# Pairing a nanobody with a mixed-charge groove on a phage co-chaperonin

The target is a co-chaperonin from unclassified Caudoviricetes, the tailed phages; proteins of this family cap chaperonin folding chambers. The chemical problem is variety at close quarters. Acidic residues (E40, D64, D83, E84) sit near basic ones (R3, R14, K99), with greasy or aromatic patches between them (I4, I5, I43, M42, W86). A binder has to match charges without burying any unpaired, and still find enough nonpolar surface to hold.

Every structure and every binding call on this page is computed; nothing here has been measured at the bench.

Target sequence: MKRIIPLNDIMIVRLIENEAVSQGGIVLTSKSVEKSIRGEVMIANTLSFDRNGERRDPLVQAGDIVVMQSGSVGTDVSDAPDDERWIAVPEDCVYYIVKEV

The binder is a nanobody, numbered sequentially along the chain shown rather than by an antibody scheme. "The template" means the best design so far, to which each mutant is compared.

Starting binder: QVQLQESGGGLVQAGGSLRLSCAASGSIFSNSRIGWYRQAPGKQRELVAAILIKGYLLYANSVKGRFTISRDNAANTVYLQMNSLKPEDTAVYYCNVIYRPDPYSYENYWGQGTQVTVSS

Co-folded model of the target and the binder:
Amino acid sequence: MKRIIPLNDIMIVRLIENEAVSQGGIVLTSKSVEKSIRGEVMIANTLSFDRNGERRDPLVQAGDIVVMQSGSVGTDVSDAPDDERWIAVPEDCVYYIVKEV
Amino acid sequence: QVQLQESGGGLVQAGGSLRLSCAASGSIFSNSRIGWYRQAPGKQRELVAAILIKGYLLYANSVKGRFTISRDNAANTVYLQMNSLKPEDTAVYYCNVIYRPDPYSYENYWGQGTQVTVSS
């Protein structure tokens, strides 16, 4: 068993590359050359901060699909399973959560 | 400990179909990501299809529309229905479960693999 405990507002996200995500017949496509990337939250952040630096409840949950800015976001998680790319990313680098109702 | 066992591989003509099964020896499918990976000779193992933690289905772009992942939780079994098979689908197919017993932990389980060979 491996434990990864993110600090501050960090979450652990598995990058979705060259894959399509669907639920209920709706397909969410990862675009490898776009300005944004998608990921599955593996470990949610437990702290969130507003613009004044004060705590608020986090909105992200494990299993959520998040959309992030591509490029220099986050840090690779070398403790991720083989054949997967997980990143440690601050909440501020996450633009929004994709949910289906 | 918990073990995964794949079955259903074999030799098939291009355009044919196969159905892979992966049975778990214990109840590890809840709160888990369950997936199929494949590895062709000389290539890195790649994700083919997965059921994500919240039940979203994920497919590699190369198999989208041809492969379907499903599960039967009562049987502790996950399936991969493979239709319209192509020679480039030839690989060893592995079942994988990433089980999350608590918010900060995961356990990574792999099967031993089953060979799929698609002849032209």

In the starting model, CDR2 lies along E40, G63 and D64 and reaches I16, while CDR3 runs beside the target's first residues and on to M42, P81 and W86. Framework R45 forms a salt bridge with D83.

## Y104N

Y104, in CDR3, pairs backbone to backbone with target I4 and lays its ring against I5, P6 and I43. Asparagine is smaller and polar. With Y104N, predicted binding comes out about equal to the template, which stays in place. N104 keeps the backbone pairing and touches R3 and I5, though it gives up P6 and I43. The retained pairing may offset the lost ring contacts.

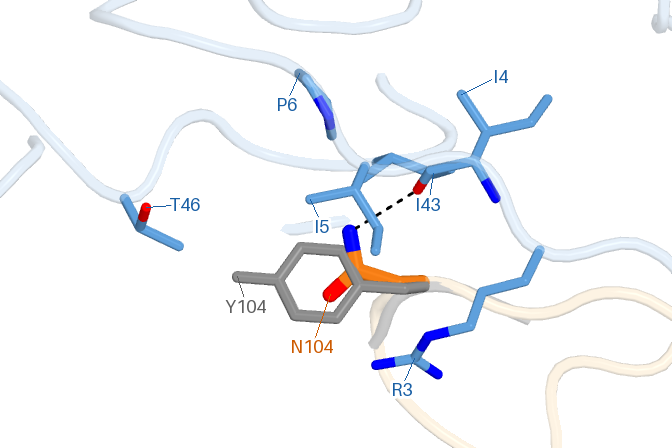
Close-up of Y104N near target residues I4, I5, P6 and I43, with the old side chain gray, the new one orange and the target blue. Dashes in these pictures mark polar contacts in a single prediction; only those that persist from model to model count as bonds in the text.

## L57H, D102N and Y104W

This mutant carries three substitutions. L57, in CDR2, pairs with S22 through its backbone; D102, in CDR3, forms a salt bridge with R3; Y104 is as described above. The predicted outcome of the trio for engagement of the target is no change, and the template stands. H57 and W104 keep their backbone pairings, while N102, now uncharged, has no lasting contact. Losing the bridge to R3 carries no visible net cost here, though a gain elsewhere in the trio could be hiding one.

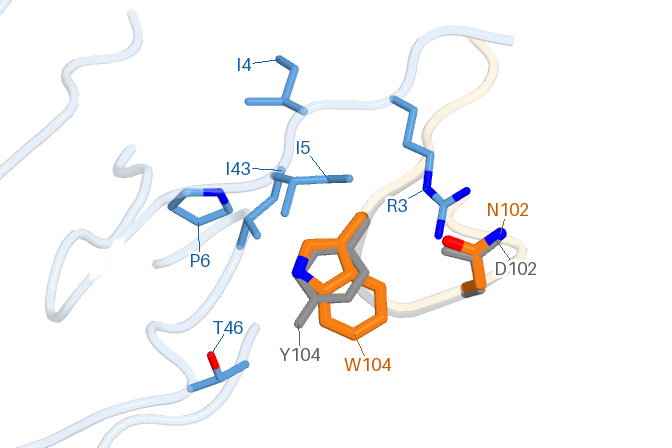
Close-up of Y104W and D102N beside target residues R3, I4, I5 and I43.

## K54N, L58K and R100H

K54, in CDR2, hydrogen-bonds to Q61, rests on G63 and bridges D64, with K99 nearby as a like charge. L58, also in CDR2, covers I16, E19 and V21. R100, in CDR3, reaches the backbone of M42. Quick pass on the three together: they are predicted to hurt binding, so the template is kept. N54 holds only G63, K58 has just a light touch on I16, and H100 rests on M42. Trading a greasy side chain for a charged one over I16 is a plausible part of the loss, but the three effects can't be separated.

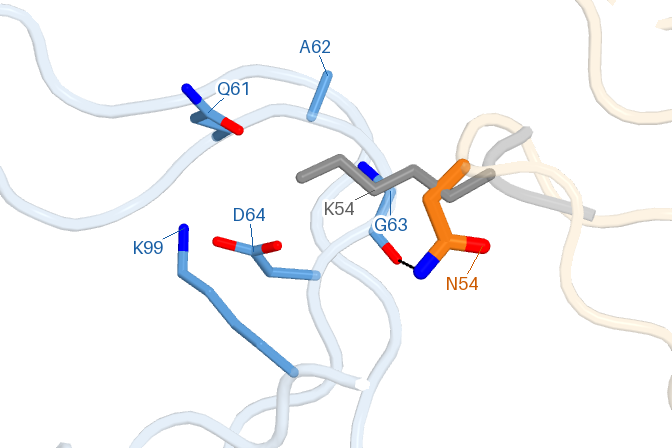
Close-up of K54N with target residues Q61, G63, D64 and K99.

## K54G, P103L and S105G

Here K54 loses its whole side chain. In CDR3, P103 makes only slight contact with I43, and S105 sits against M1 and hydrogen-bonds to R3. For binding to the target, the combination is predicted to be neutral, and the template remains. G54 makes a backbone hydrogen bond to Q23 instead, L103 is as marginal as the proline was, and G105 grazes M1, K2 and R3. The contacts lost at 54 and 105 look costly on paper, and the new ones don't clearly explain why the total holds steady.

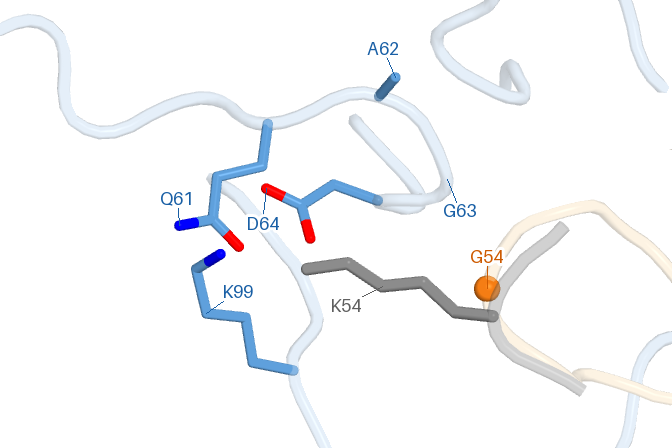
Close-up of K54G with target residues Q61, G63, D64 and K99.

## Y59R

Y59, in CDR2, pairs with A20 through its backbone. In silico, the Y59R mutant's predicted affinity is on par with the template, which is not replaced. R59 makes only glancing contact with N18, E19 and V21, and the pairing with A20 is no longer seen. This stretch probably contributes little to the modelled binding.

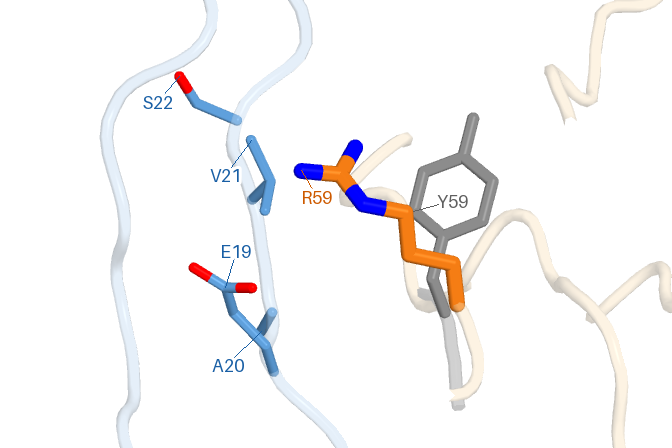
Close-up of Y59R near target residues E19, A20, V21 and S22.

## L57V

This substitution takes L57, with its backbone pairing to S22, to a shorter greasy residue. With L57V, predicted binding is again about equal to the template, which carries on unchanged. V57 only brushes V21, S22 and Q23, and neighboring L58 loses I16, while framework L47 gains contact with E19. Small gains and losses may simply cancel.

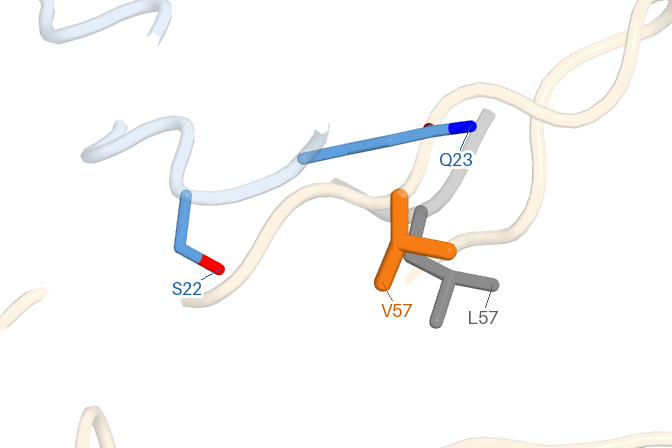
Close-up of L57V with target residues S22 and Q23.

## L57F, L58I and E107I

Two CDR2 positions change together with E107, a CDR3 residue resting on M1. The predicted outcome for engagement of the target is no change, so the template holds. F57 keeps the backbone pairing with S22, I58 covers the same I16, E19 and V21 as leucine did, and I107 still meets M1. Like has largely replaced like at 58, which fits a flat result.

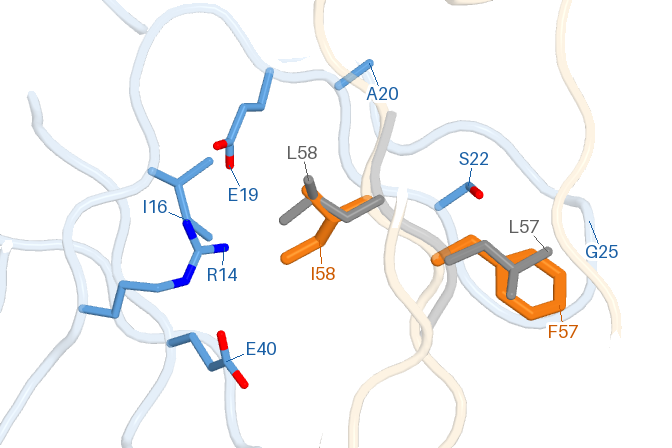
Close-up of L58I and L57F near target residues I16, E19, S22 and E40.

## I53L

I53, in CDR2, makes a backbone hydrogen bond to E40 and rests on G63. Leucine has the same size but a different branching. Quick pass on I53L: it is predicted to help binding, and this mutant becomes the template. L53 keeps the hydrogen bond and the G63 contact, and its side chain now also meets E40 and M42. The added nonpolar contact with M42 is the likely reason.

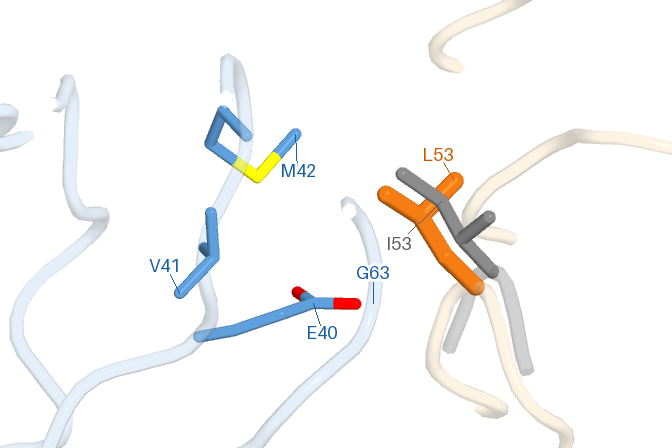
Close-up of I53L with target residues E40, V41, M42 and G63.

## R33L

R33, in CDR1, bridges E84 but also lies against R14, a like charge. For binding to the target, R33L is predicted to be neutral, so the I53L design remains the template. L33 still rests on R14, and Y106 gains a backbone pairing with K2. Removing the arginine gives up an attraction and a repulsion at once, which may be why little changes.

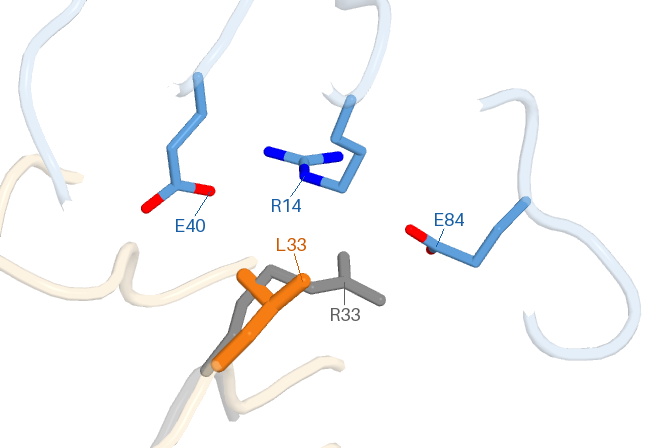
Close-up of R33L with target residues R14, E40 and E84.

## R33L, L52G and L58E

R33L returns alongside two CDR2 substitutions. L52 covers E40, and L58 rests on I16 in the current template. In silico, this mutant's predicted affinity improves over the template, and all three substitutions are carried forward. E58 forms a salt bridge with R14 while still touching I16, L33 reaches M42 as well as R14, and G52 leaves only a trace of contact with E40. The new bridge to R14 is a reasonable explanation. R33L alone was neutral, so the gain seems to need L52G, L58E or the combination.

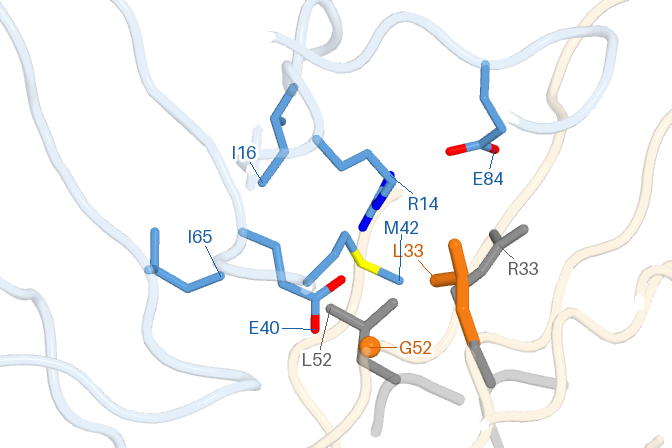
Close-up of R33L and L52G with target residues R14, E40, M42 and E84.

## I98M

I98, in CDR3, sits against P81 and E84. Methionine is longer and more flexible. With I98M, predicted binding comes out far weaker than for the template, which is retained. The model finds no placement it can trust, so there are no new contacts to read. A floppier side chain may fit this spot poorly, but that is a guess.

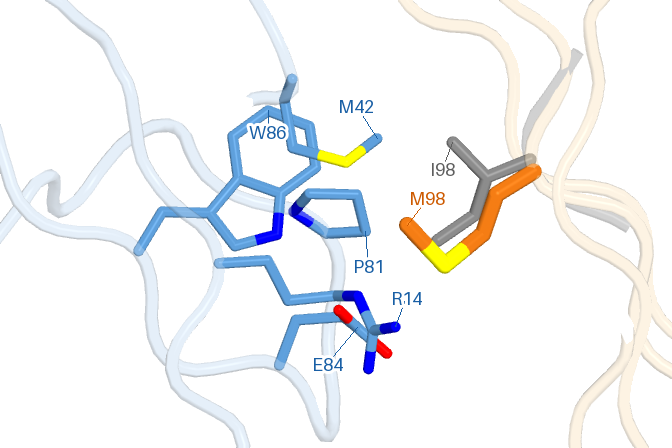
Close-up of I98M, laid onto the earlier design's pose, near target residues P81, E84 and W86.

## S105T

S105 touches M1 and hydrogen-bonds to R3. Threonine keeps the hydroxyl and adds a methyl group. The predicted outcome of S105T for engagement of the target is a large loss, and the template is kept. The binder shifts, T105 has no lasting contact, and other contacts go too, including R100 with the M42 backbone and Y106 with K2. The extra bulk may be what the site can't absorb.

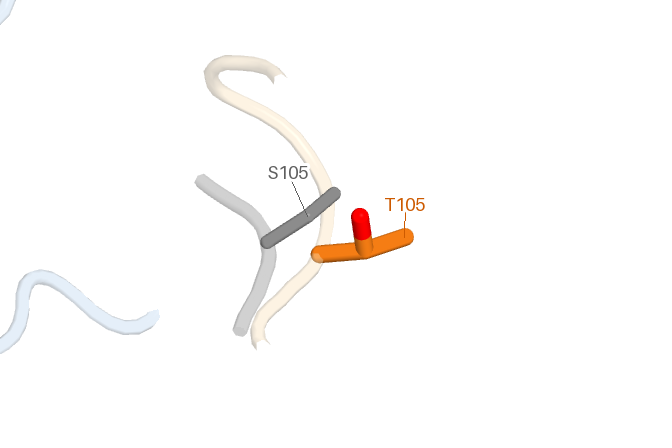
Close-up of S105T, with the old binder laid onto the new pose; no target residue is close enough to be drawn.

## Y56H, D102T and E107V

Y56, in CDR2, covers I65; D102 bridges R3; E107 rests on M1. Quick pass on the three together: they are predicted to hurt binding badly, and the template stays. No dependable pose emerges, so the contacts can't say which substitution matters most. Losing the charge at 102 and the larger ring at 56 are both candidates.

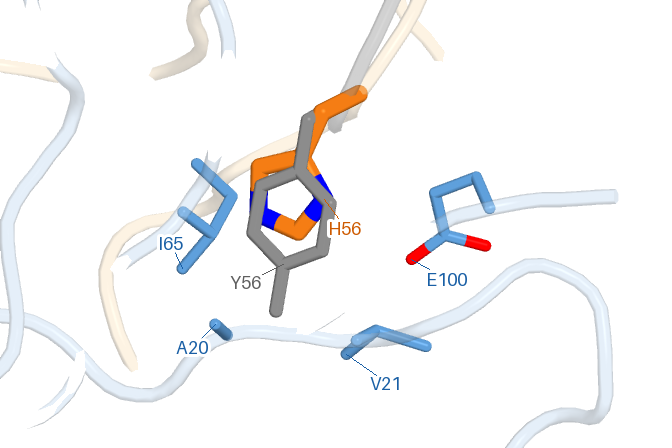
Close-up of Y56H, laid onto the earlier design's pose, near target residues V21, I65 and E100.

## K54L

This mutant puts a greasy side chain where K54 meets Q61, G63 and D64. For binding to the target, K54L is predicted to be strongly detrimental, and the template is unchanged. The model again gives no reliable pose. A nonpolar side chain is likely a poor match for polar, charged surroundings.

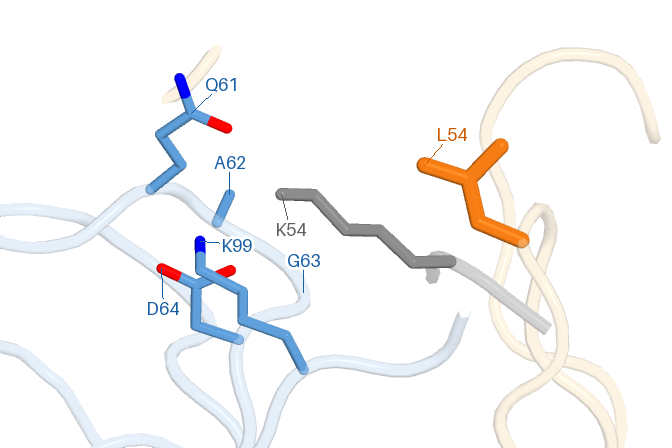
Close-up of K54L, laid onto the earlier design's pose, with target residues Q61, G63, D64 and K99.

## S105K

Here S105, beside M1 and R3, becomes long and positively charged. In silico, the S105K mutant's predicted affinity falls far below the template's, so the template stands. No trustworthy arrangement is found. Lysine is both bulky and a like charge for R3, and either could contribute.

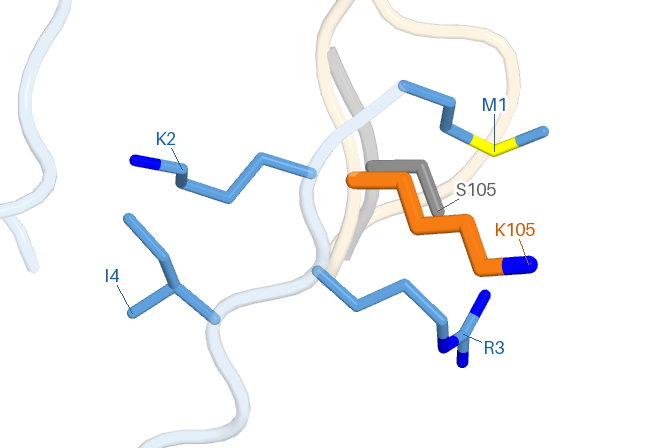
Close-up of S105K, laid onto the earlier design's pose, near target residues M1, K2, R3 and I4.

## R100F

R100, in CDR3, hydrogen-bonds to the backbone of M42. Phenylalanine swaps that polar reach for an aromatic ring. With R100F, predicted binding comes out stronger than for the template, and the mutant takes its place. F100 lies against both M42 and W86, though L53 loses its contact with E40. An aromatic ring suits this nonpolar pair, which probably outweighs the lost hydrogen bond.

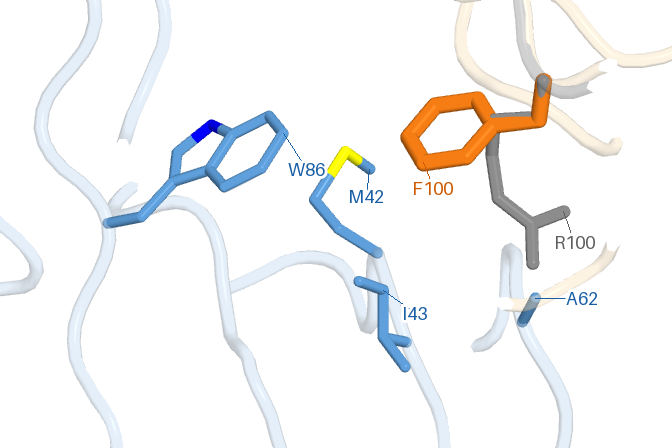
Close-up of R100F with target residues M42, I43, A62 and W86.

## K54N, S105E and N108D

K54 and S105 keep the contacts described above, and N108, in CDR3, touches P81. The predicted outcome of the trio for engagement of the target is a large loss, and the R100F design remains the template. No pose can be relied on, so the blame can't be divided. At 54, a shorter, uncharged side chain would be expected to give up the bridge to D64.

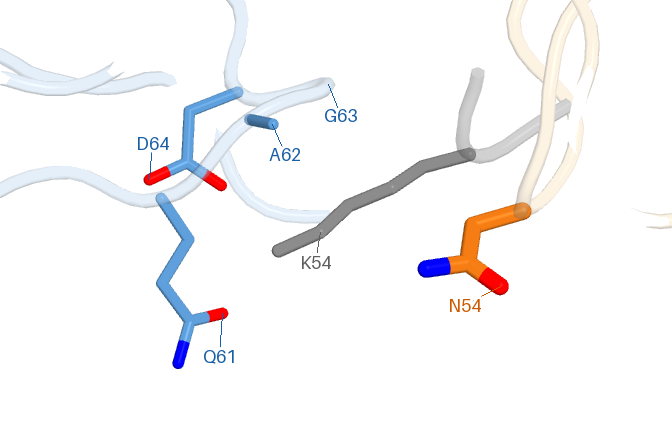
Close-up of K54N, laid onto the earlier design's pose, with target residues Q61, A62, G63 and D64.

## F100T

This substitution replaces the new ring at 100, which covers M42 and W86, with a small polar side chain. Quick pass on F100T: it is predicted to hurt binding, and the template is retained. T100 has no lasting contact with the target. Y106 gains I4 and N61 gains E19, but these apparently don't make up for the missing aromatic surface.

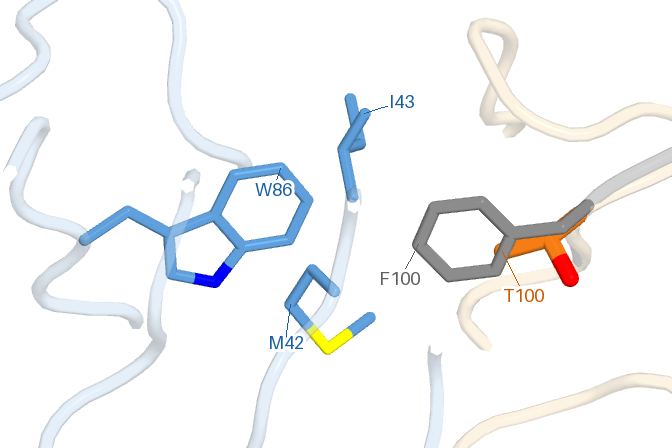
Close-up of F100T with target residues M42, I43 and W86.

## The best design

The overall best is the R100F mutant, which carries R33L, L52G, I53L, L58E and R100F relative to the start. It is predicted to bind far better than the starting design, with a confidently modelled interface.

Best design: QVQLQESGGGLVQAGGSLRLSCAASGSIFSNSLIGWYRQAPGKQRELVAAIGLKGYLEYANSVKGRFTISRDNAANTVYLQMNSLKPEDTAVYYCNVIYFPDPYSYENYWGQGTQVTVSS

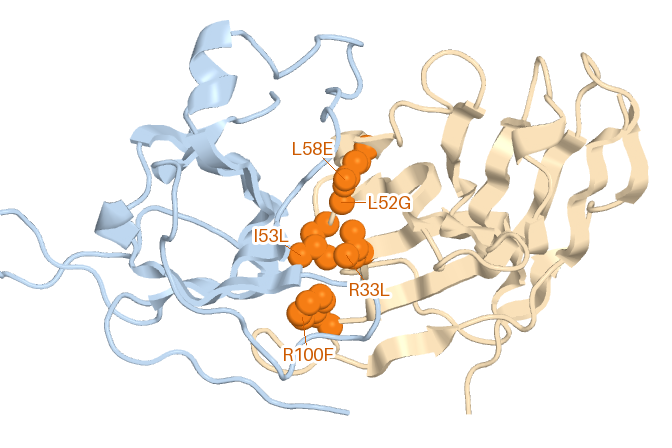
The whole complex, target pale blue and binder pale orange, with the side chains that differ from the start as orange spheres.

## What this target wants from a binder

The predictions favor nonpolar side chains facing M42: leucine at 53, and phenylalanine at 100, where the ring also covers W86. Threonine at 100 loses ground.

At 58, glutamate is favored as a partner for R14, though it was tested only alongside other substitutions. Lysine there appeared in a losing set, and isoleucine in a neutral one. Leucine at 33 is acceptable alone and part of a winning combination.

Lysine at 54 is the safest choice near Q61 and D64. Leucine is strongly disfavored, and asparagine appears only in losing sets, yet glycine passed in one neutral set, so the lysine may not be indispensable in every context. Position 105 calls for something small: serine is best supported and glycine was tolerated in combination, while threonine, lysine and, within a set, glutamate all coincide with large predicted losses. Isoleucine at 98 is best left alone, at least in favor of methionine.

Positions 57, 59 and 104 are more forgiving, since the substitutions tried there left predicted binding about level. At 102, aspartate's bridge to R3 is sensible to keep, but the evidence is mixed: asparagine sat in a neutral set and threonine in a losing one. Overall, the predictions favor nonpolar surface over M42 and W86, opposite charges at R14 and D64, and no added bulk beside M1 and R3.